The target was an anti-sigma factor antagonist from Bacillota, or possibly one domain of it: MGFRKEIIEREGKPPIINLYGELDIYATQDFKNDSIELLKSSQDDLYLDFTNLDYIDSTGLGALISILKESQEIGKNIYLIEVNDRIRKLFKITQLEDMFKFIGEIDE

The starting binder was an antibody Fv, with each chain numbered sequentially: VH: EVKLQQSGAELARPGTSVKLSCKASGYDYSFENFQWIKQRPGQGLEWIGAVLPLNNKARFSQKFKGKATLTADKSSSTAYMQLSSLSSEDSAVYFCARDGLRPNKYGIVGLVYWGQGTSVTVSA VL: DIVMTQSQKFMSTSIGDRVSITCKASQNIDDYLAWYQQKPGQSPKLLIYSASSRYTGVPDRFIGSESGTDFTLTISNMQSEDLADYFCQQYDDTPLAFGAGTKLELK

This is the structural model for those sequences.
């Protein structure tokens, strides 16, 4: 598989999911389900770290939308970290950019 | 495969309104815009605007603000365009179209899916 | 707003010729440029995306290229079925914009 994720739970801080490779149809369902489960079980917001994510397609965007809807339903925020210019453009062209919170790095 | 089916031809009098529809079938994502394009007889293509079904947010070229209203119903996978205060300048074929996001490796491919067009004729 | 200029409204050509249709963007749009073919009574059909990538099923004779803000669609061996209108379109930013179109005609 061209996709891998790493969940970093931190005491007293929002959990982080590090994303690696290509988020496409083969990875999307597991990514979505794990992220929503983490949102529900955590006491905090969620960080998705795109530093090592090379690619995302429309199914990956759909997963992010589902995670966003869940976060809004339970009053939590989702932050997208280190999204590269190519992936950022996909959000802009689809008019999804203003629905997500983009940041450059996580503050301590 | 996405297919876009547009509503039938319209014959309207000046000063009235018409409402056009565009129904998507196949794989349909609520986060993909419905684009609307105007083409007058023997003329080029003009982008009118787009509506995002996810939040029903629309954007317009400046020329069409106040002329066109765009909405979408994600439960029926249908987009609507209402044209108001019709004049002879509004006589055209109107297309709906959508981006080809899903099947490509890079996520961005121009307007791949086009409806068949709806002819609007405004006559005195 | 980004303006796309196709300076030639009509181009006369012959079967078998090499034909080049040009399009100029009013600002840098990277490679977010598409070409469409439209025949009378039909919807436009995507030929080229990302300035130079052929969409699925498009014949190899259709070649897209770019130099700065200048974009070119070349048909290397013009066929009778290629007689149509051709439009460039930027999709770098909204509002989206089409060129005015270029109609290929037989000499």
């Amino acid at each position: 598989m061209g996709f891998r994720k790493e969940i970093i739970e931190r005491e007293g801080k929002p959990p982080i999911i590090n994303l690696y490779g290509e988020l496409d149809i083969y990875a999307t369902q597991d990514f979505k389900n794990d992220s929503i489960e983490l949102l529900k079980s955590s006491q905090d917001d969620l960080y998705l770290d795109f530093t090592n994510l090379d690619y995302i397609d429309s199914t990956g965007l759909g997963a992010l939308i589902s995670i966003l809807k869940e976060s809004q339903e339970i009053g939590k925020n989702i932050y997208l970290i280190e999204v590269n210019d190519r992936i950022r453009k996909l959000f802009k062209i689809t008019q999804l950019e203003d629905m997500f919170k983009f940041i450059g790095e996580i503050d301590e | 495969e996405v297919k876009l089916q547009q509503s039938g031809a319209e014959l309207a009098r000046p000063g009235t309104s018409v409402k056009l529809s565009c129904k998507a079938s196949g794989y349909d994502y609520s986060f993909e815009n419905f684009q609307w394009i105007k083409q007058r007889p023997g003329q080029g293509l003009e982008w009118i605007g787009a509506v995002l079904p996810l939040n029903n947010k629309a954007r317009f070229s400046q020329k069409f603000k106040g002329k066109a209203t765009l909405t979408a119903d994600k439960s029926s996978s249908t987009a609507y365009m209402q044209l108001s205060s019709l004049s002879s300048e509004d006589s055209a074929v109107y297309f709906c179209a959508r981006d080809g996001l899903r099947p490509n490796k890079y996520g961005i491919v121009g307007l791949v899916y086009w409806g068949q067009g709806t002819s609007v004729t405004v006559s005195a | 707003d980004i303006v796309m200029t196709q300076s030639q409204k009509f181009m006369s050509t012959s079967i078998g010729d090499r034909v080049s249709i040009t399009c100029k963007a009013s600002q840098n749009i990277d490679d977010y440029l598409a070409w469409y073919q439209q025949k009378p009574g039909q919807s436009p059909k995507l030929l080229i995306y990302s300035a130079s990538s052929r969409y699925t099923g498009v014949p190899d004779r259709f070649i897209g290229s770019e130099s700065g803000t200048d974009f070119t669609l070349t048909i290397s061996n013009m066929q009778s079925e290629d007689l149509a209108d051709y439009f460039c379109q930027q999709y770098d930013d909204t509002p989206l914009a089409f060129g005015a179109g270029t109609k290929l005609e037989l000499k």

The site combined hydrophobic helical residues, including I65, L90, I93 and L96, with the basic R86, K89 and K92 and the loop residues Y55 and Q95. All structures and outcomes described here were computed, and none was measured.

## Heavy-chain L52

The first mutant swapped L to F at heavy-chain position 52, where the leucine in CDR-H2 rested against target L96. This was predicted to produce far looser binding than the starting design, which remained the running best. No reliable complex emerged, so the cause was uncertain, though the rigid ring may have been too bulky.

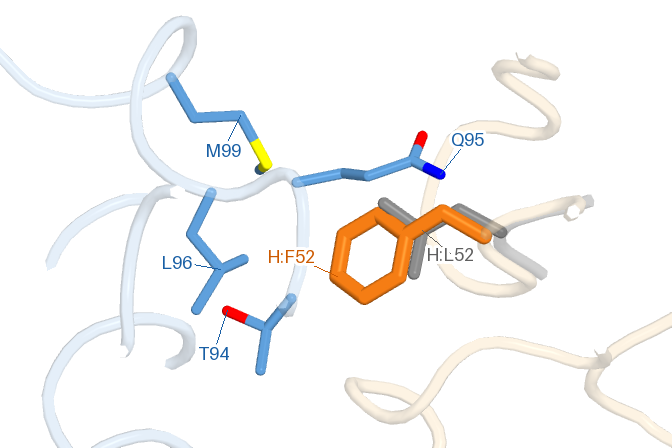
The swap of L to F at heavy-chain position 52 is shown with target T94, Q95, L96 and M99, with the old side chain gray, the new one orange and target residues blue. These views use one predicted model apiece and draw its polar contacts as dashes; the text follows the consensus of the predictions, so the two can differ.

## Light-chain Y91

Light-chain Y91, in CDR-L3, only grazed target I93. With Y to W at position 91, the modelled association improved, and this mutant became the running best.

The tryptophan packed against I93, suggesting that its larger ring reached hydrophobic surface that tyrosine had left poorly covered. Light-chain Y32 shifted from I93 to target R86, which also gained a salt bridge from light-chain D31. Heavy-chain L52 met target Q95, while heavy-chain K105 lost its backbone hydrogen bond to target Y55.

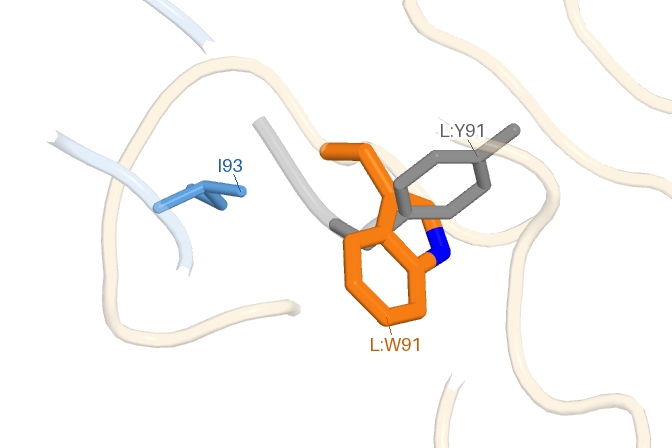
The swap of Y to W at light-chain position 91 is shown with target I93.

## Heavy-chain L54

The next swap was L to I at heavy-chain position 54, a CDR-H2 residue lying against target I65 and M99. It was predicted to leave the binder about as able to bind, and was not retained. Isoleucine touched the same residues, so this greasy patch apparently accepted either branching pattern.

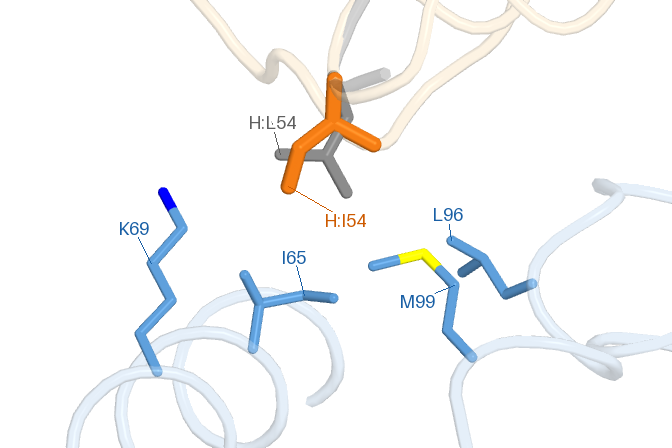
The swap of L to I at heavy-chain position 54 is shown with target I65, K69, L96 and M99.

## Heavy-chain F31

In CDR-H1, heavy-chain F31 covered target S58, L61, G62 and I65. With F to T at position 31, the binder underperformed the running best in the prediction, and phenylalanine stayed.

Threonine only brushed the surface, and a new contact between heavy-chain Y29 and target T59 did not compensate. Because G62 has no side chain, the helix there probably offered a flat seat that a ring could fill and a short side chain could not.

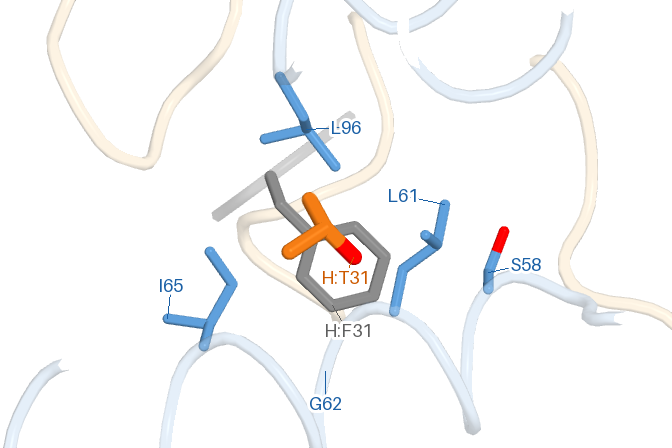
The swap of F to T at heavy-chain position 31 is shown with target S58, L61, G62, I65 and L96.

## Heavy-chain L52 and light-chain D92

This mutant combined L to E at heavy-chain position 52 with D to E at light-chain position 92. The leucine lay against target Q95, while the aspartate held target K89 through a salt bridge and a backbone hydrogen bond.

Predicted affinity fell sharply, and both swaps were discarded. The complex could not be modelled with confidence. Burying a charge in place of leucine may have been costly, or the longer acid may have fitted K89 badly, but the two effects could not be separated.

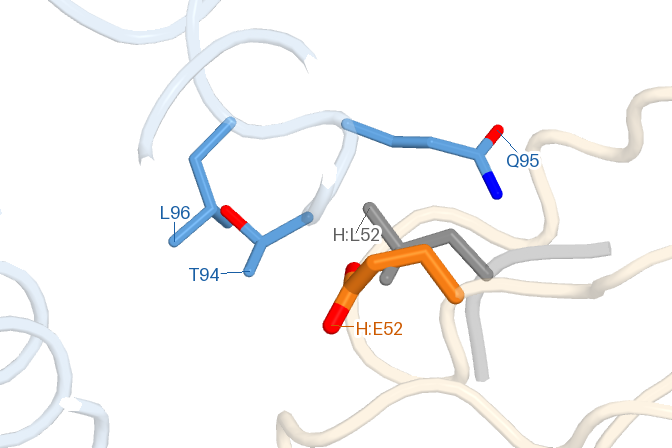
The swap of L to E at heavy-chain position 52 is shown with target T94, Q95 and L96.

## Light-chain D93

Light-chain D93 formed a salt bridge from CDR-L3 to target K92. Swapping D to P at position 93 produced much looser predicted binding, and the running best stood. No dependable structure was obtained. Besides removing the charge, proline restricts the backbone, so it might have distorted the loop carrying light-chain W91 and D92.

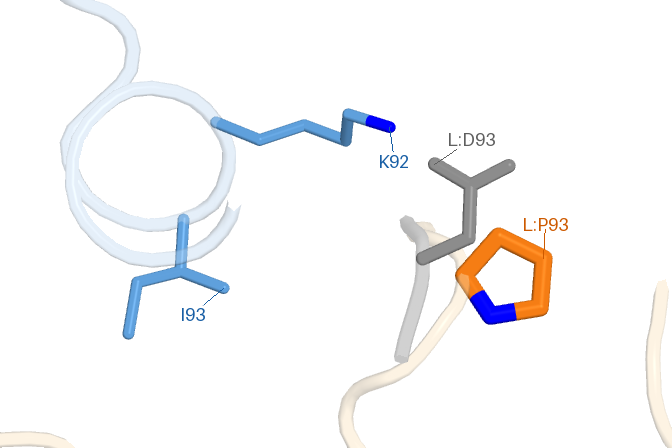
The swap of D to P at light-chain position 93 is shown with target K92 and I93.

## Heavy-chain Y106, G107 and V109

Three CDR-H3 swaps came together: Y to R at position 106, G to I at 107 and V to F at 109. The tyrosine had lightly touched target Y55 and R86, the glycine had grazed target L90, and the valine had no stable contact. The modelled association improved, and all three were carried forward.

Heavy-chain R106 lay against Y55, I107 against target D57, S58 and L90, and F109 against target K89, L90 and I93. Heavy-chain I108 gave up L90 and I93, while N104 reached target I25. Fuller hydrophobic coverage around L90 was a plausible explanation, although no single swap could be credited.

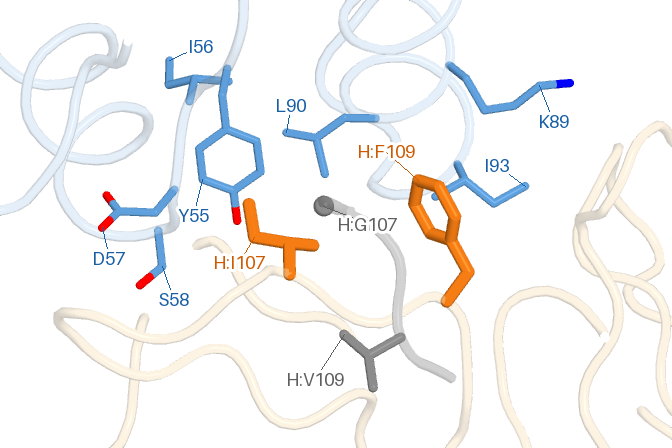
The swaps of G to I at heavy-chain position 107 and V to F at 109 are shown with target Y55, I56, D57, S58, K89, L90 and I93.

## Heavy-chain N104

The following mutant swapped N to G at heavy-chain position 104, where the asparagine pressed against target I25. It was predicted to be better able to bind, and became the running best.

Glycine merely skimmed target I25, D57 and T59, so the contacts did not explain the gain. It may have eased a turn in CDR-H3 or removed a polar amide from a hydrophobic neighbour.

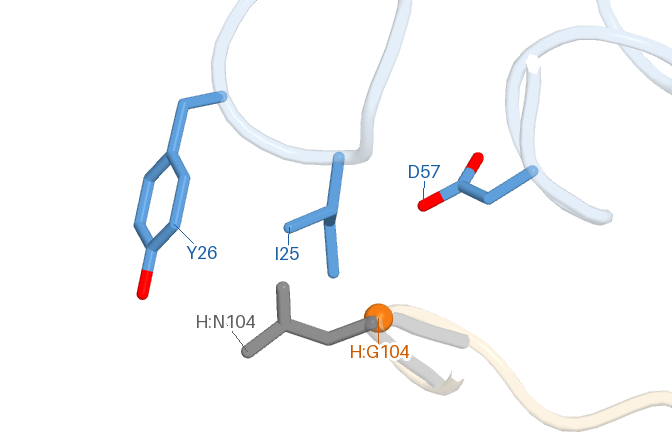
The swap of N to G at heavy-chain position 104 is shown with target I25, Y26 and D57.

## Heavy-chain K57

Heavy-chain K57, in CDR-H2, had no persistent contact with the target. With K to D at position 57, the binder was predicted to perform like the running best, which was kept. The new residue hydrogen-bonded to target Q95 through its backbone, a bond that did not use the acidic side chain and apparently added little.

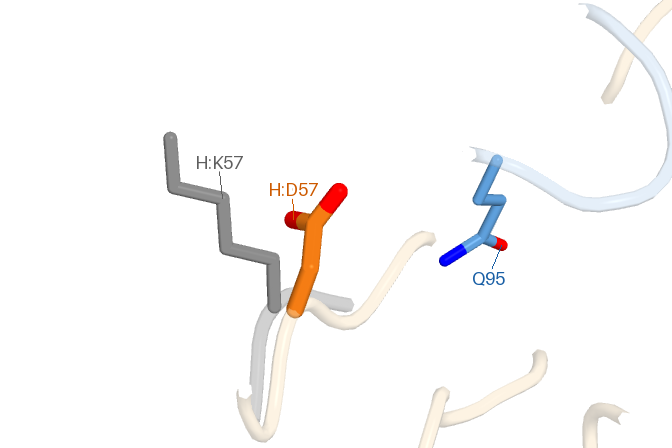
The swap of K to D at heavy-chain position 57 is shown with target Q95.

## Heavy-chain F31, N33 and R106

This mutant carried three heavy-chain swaps: F to Y at position 31, N to T at 33 and R to M at 106. F31 had covered target L61, G62, I65 and L96, N33 had hydrogen-bonded to target Q95 and the T94 backbone, and R106 had leaned on target Y55. Predicted affinity fell, and none was kept.

Tyrosine preserved the packing and added a hydrogen bond to the backbone of target S58, and methionine still met Y55. Threonine touched T94 and Q95 without either hydrogen bond, and heavy-chain I107 lost a backbone bond to Y55. These losses may have contributed, but no swap was isolated.

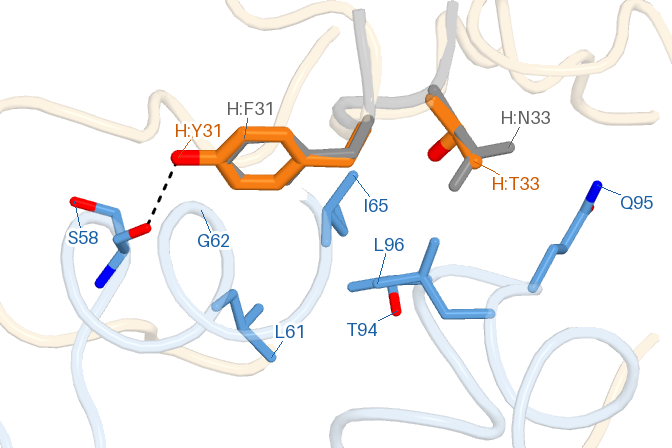
The swaps of F to Y at heavy-chain position 31 and N to T at 33 are shown with target S58, L61, G62, I65, T94, Q95 and L96.

## Light-chain Y32

In CDR-L1, light-chain Y32 lay along target R86 and K89 and hydrogen-bonded to R86. Swapping Y to W at position 32 produced looser predicted binding, so tyrosine remained. Tryptophan kept the packing but lost the hydrogen bond, suggesting that the hydroxyl served this basic surface better than extra ring area did.

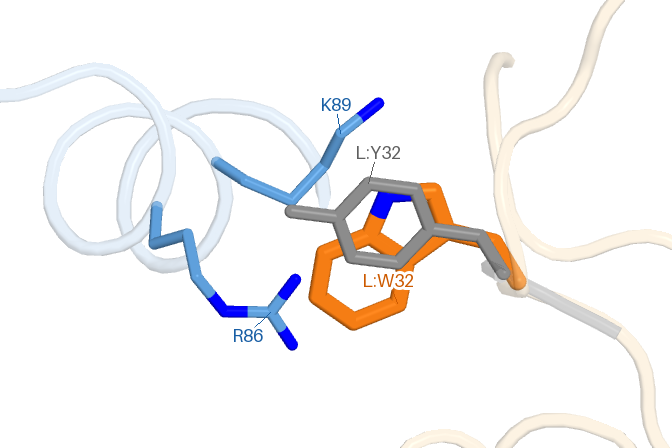
The swap of Y to W at light-chain position 32 is shown with target R86 and K89.

## Heavy-chain N33 and R59 with light-chain D92

Here N to F at heavy-chain position 33 and R to M at heavy-chain position 59 joined D to S at light-chain position 92. The asparagine had bonded to target T94 and Q95, the arginine had flanked Q95, and the aspartate had paired with target K89.

The modelled association deteriorated severely, and the mutant was dropped. With no credible complex to inspect, crowding near Q95 and loss of the K89 salt bridge both remained possible causes.

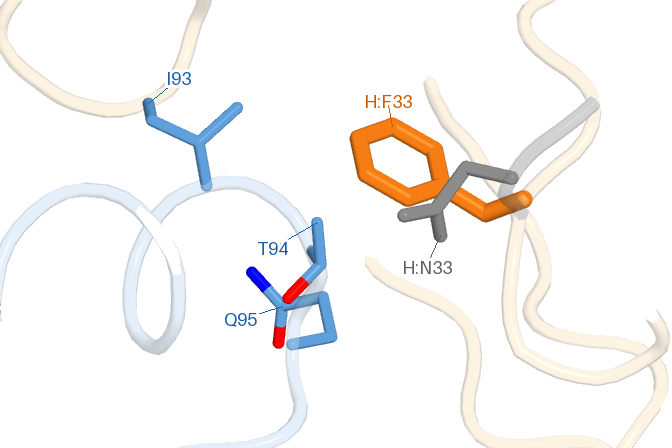
The swap of N to F at heavy-chain position 33 is shown with target I93, T94 and Q95.

## Heavy-chain P103

Heavy-chain P103 made only glancing contact with target I25, S58 and T59. The mutant with P to E at position 103 was predicted to be far less able to bind, and was set aside.

Glutamate just brushed S58, and heavy-chain I107 lost its packing there, although heavy-chain F31, L101 and K105 gained contacts. These shifts hardly explained so large a decline. Proline may have been shaping CDR-H3, or the acid may have been unwelcome near target D57.

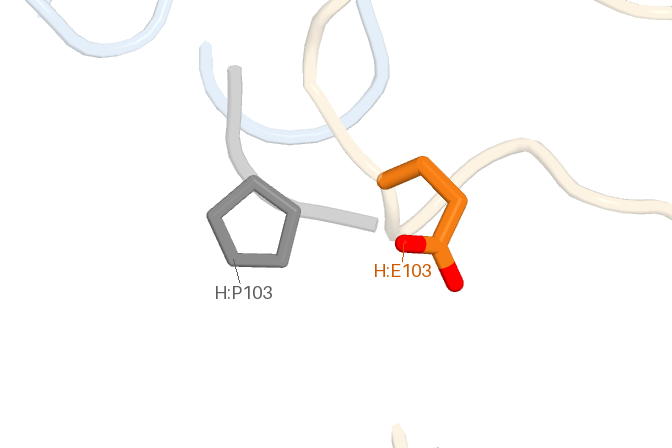
The swap of P to E at heavy-chain position 103 is shown with the old binder overlaid on the new pose, with no target residue near enough to be drawn.

## Heavy-chain S30, N33 and F109

The heavy-chain swaps in this mutant were S to D at position 30, N to A at 33 and F to P at 109. Serine had no regular target contact, asparagine bonded to target T94 and Q95, and phenylalanine covered target K89, L90 and I93. The binder was predicted to perform like the running best, and did not replace it.

Alanine lost the hydrogen bonds, and proline kept only I93. However, the aspartate formed a salt bridge with target K69, and heavy-chain L52 and L101 gained packing on target L96 and T94, respectively. Gains and losses may have cancelled, and neither N33 nor F109 appeared indispensable in this setting.

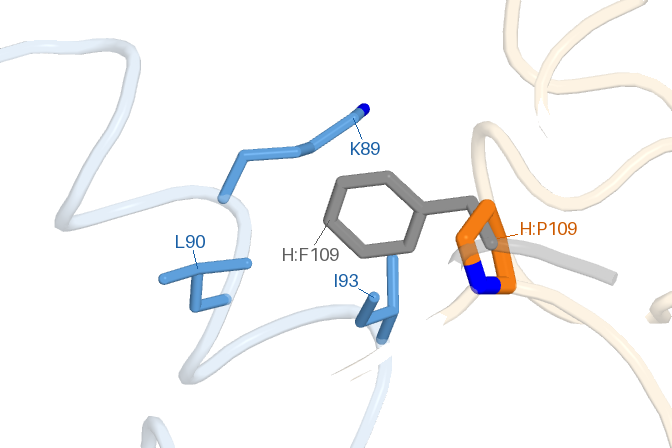
The swap of F to P at heavy-chain position 109 is shown with target K89, L90 and I93.

## Heavy-chain K57 and D99

This mutant paired K to D at heavy-chain position 57 with D to P at heavy-chain position 99, in CDR-H3. Neither original residue touched the target consistently. Predicted affinity rose, and both swaps were retained.

The new aspartate again bonded to target Q95 through its backbone, while the proline made no lasting contact. Heavy-chain N33 moved its hydrogen bond from the backbone of target T94 to that of I93, and heavy-chain F31 lost target L61. Since the swap at 57 had been neutral alone, the gain probably came from the proline or the combination, perhaps through stiffening of CDR-H3.

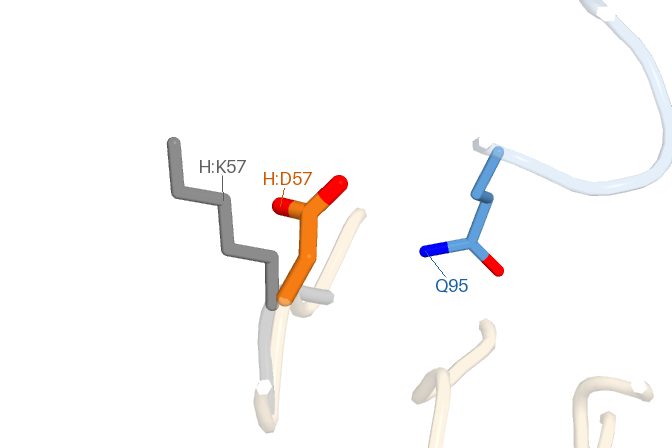
The swap of K to D at heavy-chain position 57 is shown with target Q95.

## The resulting design

That mutant was the best overall, with a confidently modelled interface and far better predicted binding than the start. It carried light-chain W91 and heavy-chain D57, P99, G104, R106, I107 and F109.

Its sequence was: VH: EVKLQQSGAELARPGTSVKLSCKASGYDYSFENFQWIKQRPGQGLEWIGAVLPLNNDARFSQKFKGKATLTADKSSSTAYMQLSSLSSEDSAVYFCARPGLRPGKRIIFGLVYWGQGTSVTVSA VL: DIVMTQSQKFMSTSIGDRVSITCKASQNIDDYLAWYQQKPGQSPKLLIYSASSRYTGVPDRFIGSESGTDFTLTISNMQSEDLADYFCQQWDDTPLAFGAGTKLELK

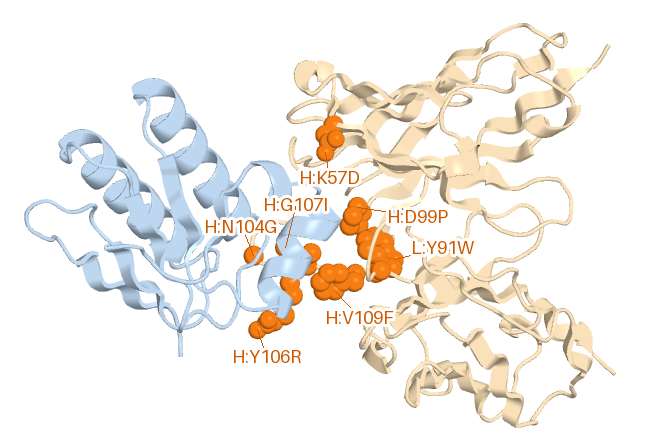
The whole final complex is shown with the target pale blue, the binder pale orange and the side chains that differ from the start as orange spheres.

## What the target wanted

The predictions favoured broad hydrophobic coverage of the target's helices. Light-chain W91 covered I93, heavy-chain I107 and F109 covered the area around L90, and the ring of heavy-chain F31 sat on G62 and I65. Either leucine or isoleucine at heavy-chain position 54 suited target I65 and M99.

The polar margins were best served by complementary groups: light-chain D31 and D92 opposite target R86 and K89, tyrosine at light-chain position 32, and heavy-chain R59 opposite target D98. Heavy-chain N33 and L52 flanked target Q95, and every mutant that replaced L52 or light-chain D92 fared badly. Within CDR-H3, the favoured P99, P103 and G104 made little contact and probably acted through loop shape.

The predictions argued against phenylalanine at heavy-chain position 52, threonine at 31 and glutamate at 103, and against tryptophan at light-chain position 32 and proline at 93. Added bulk appeared most useful where hydrophobic target surface had been left poorly covered.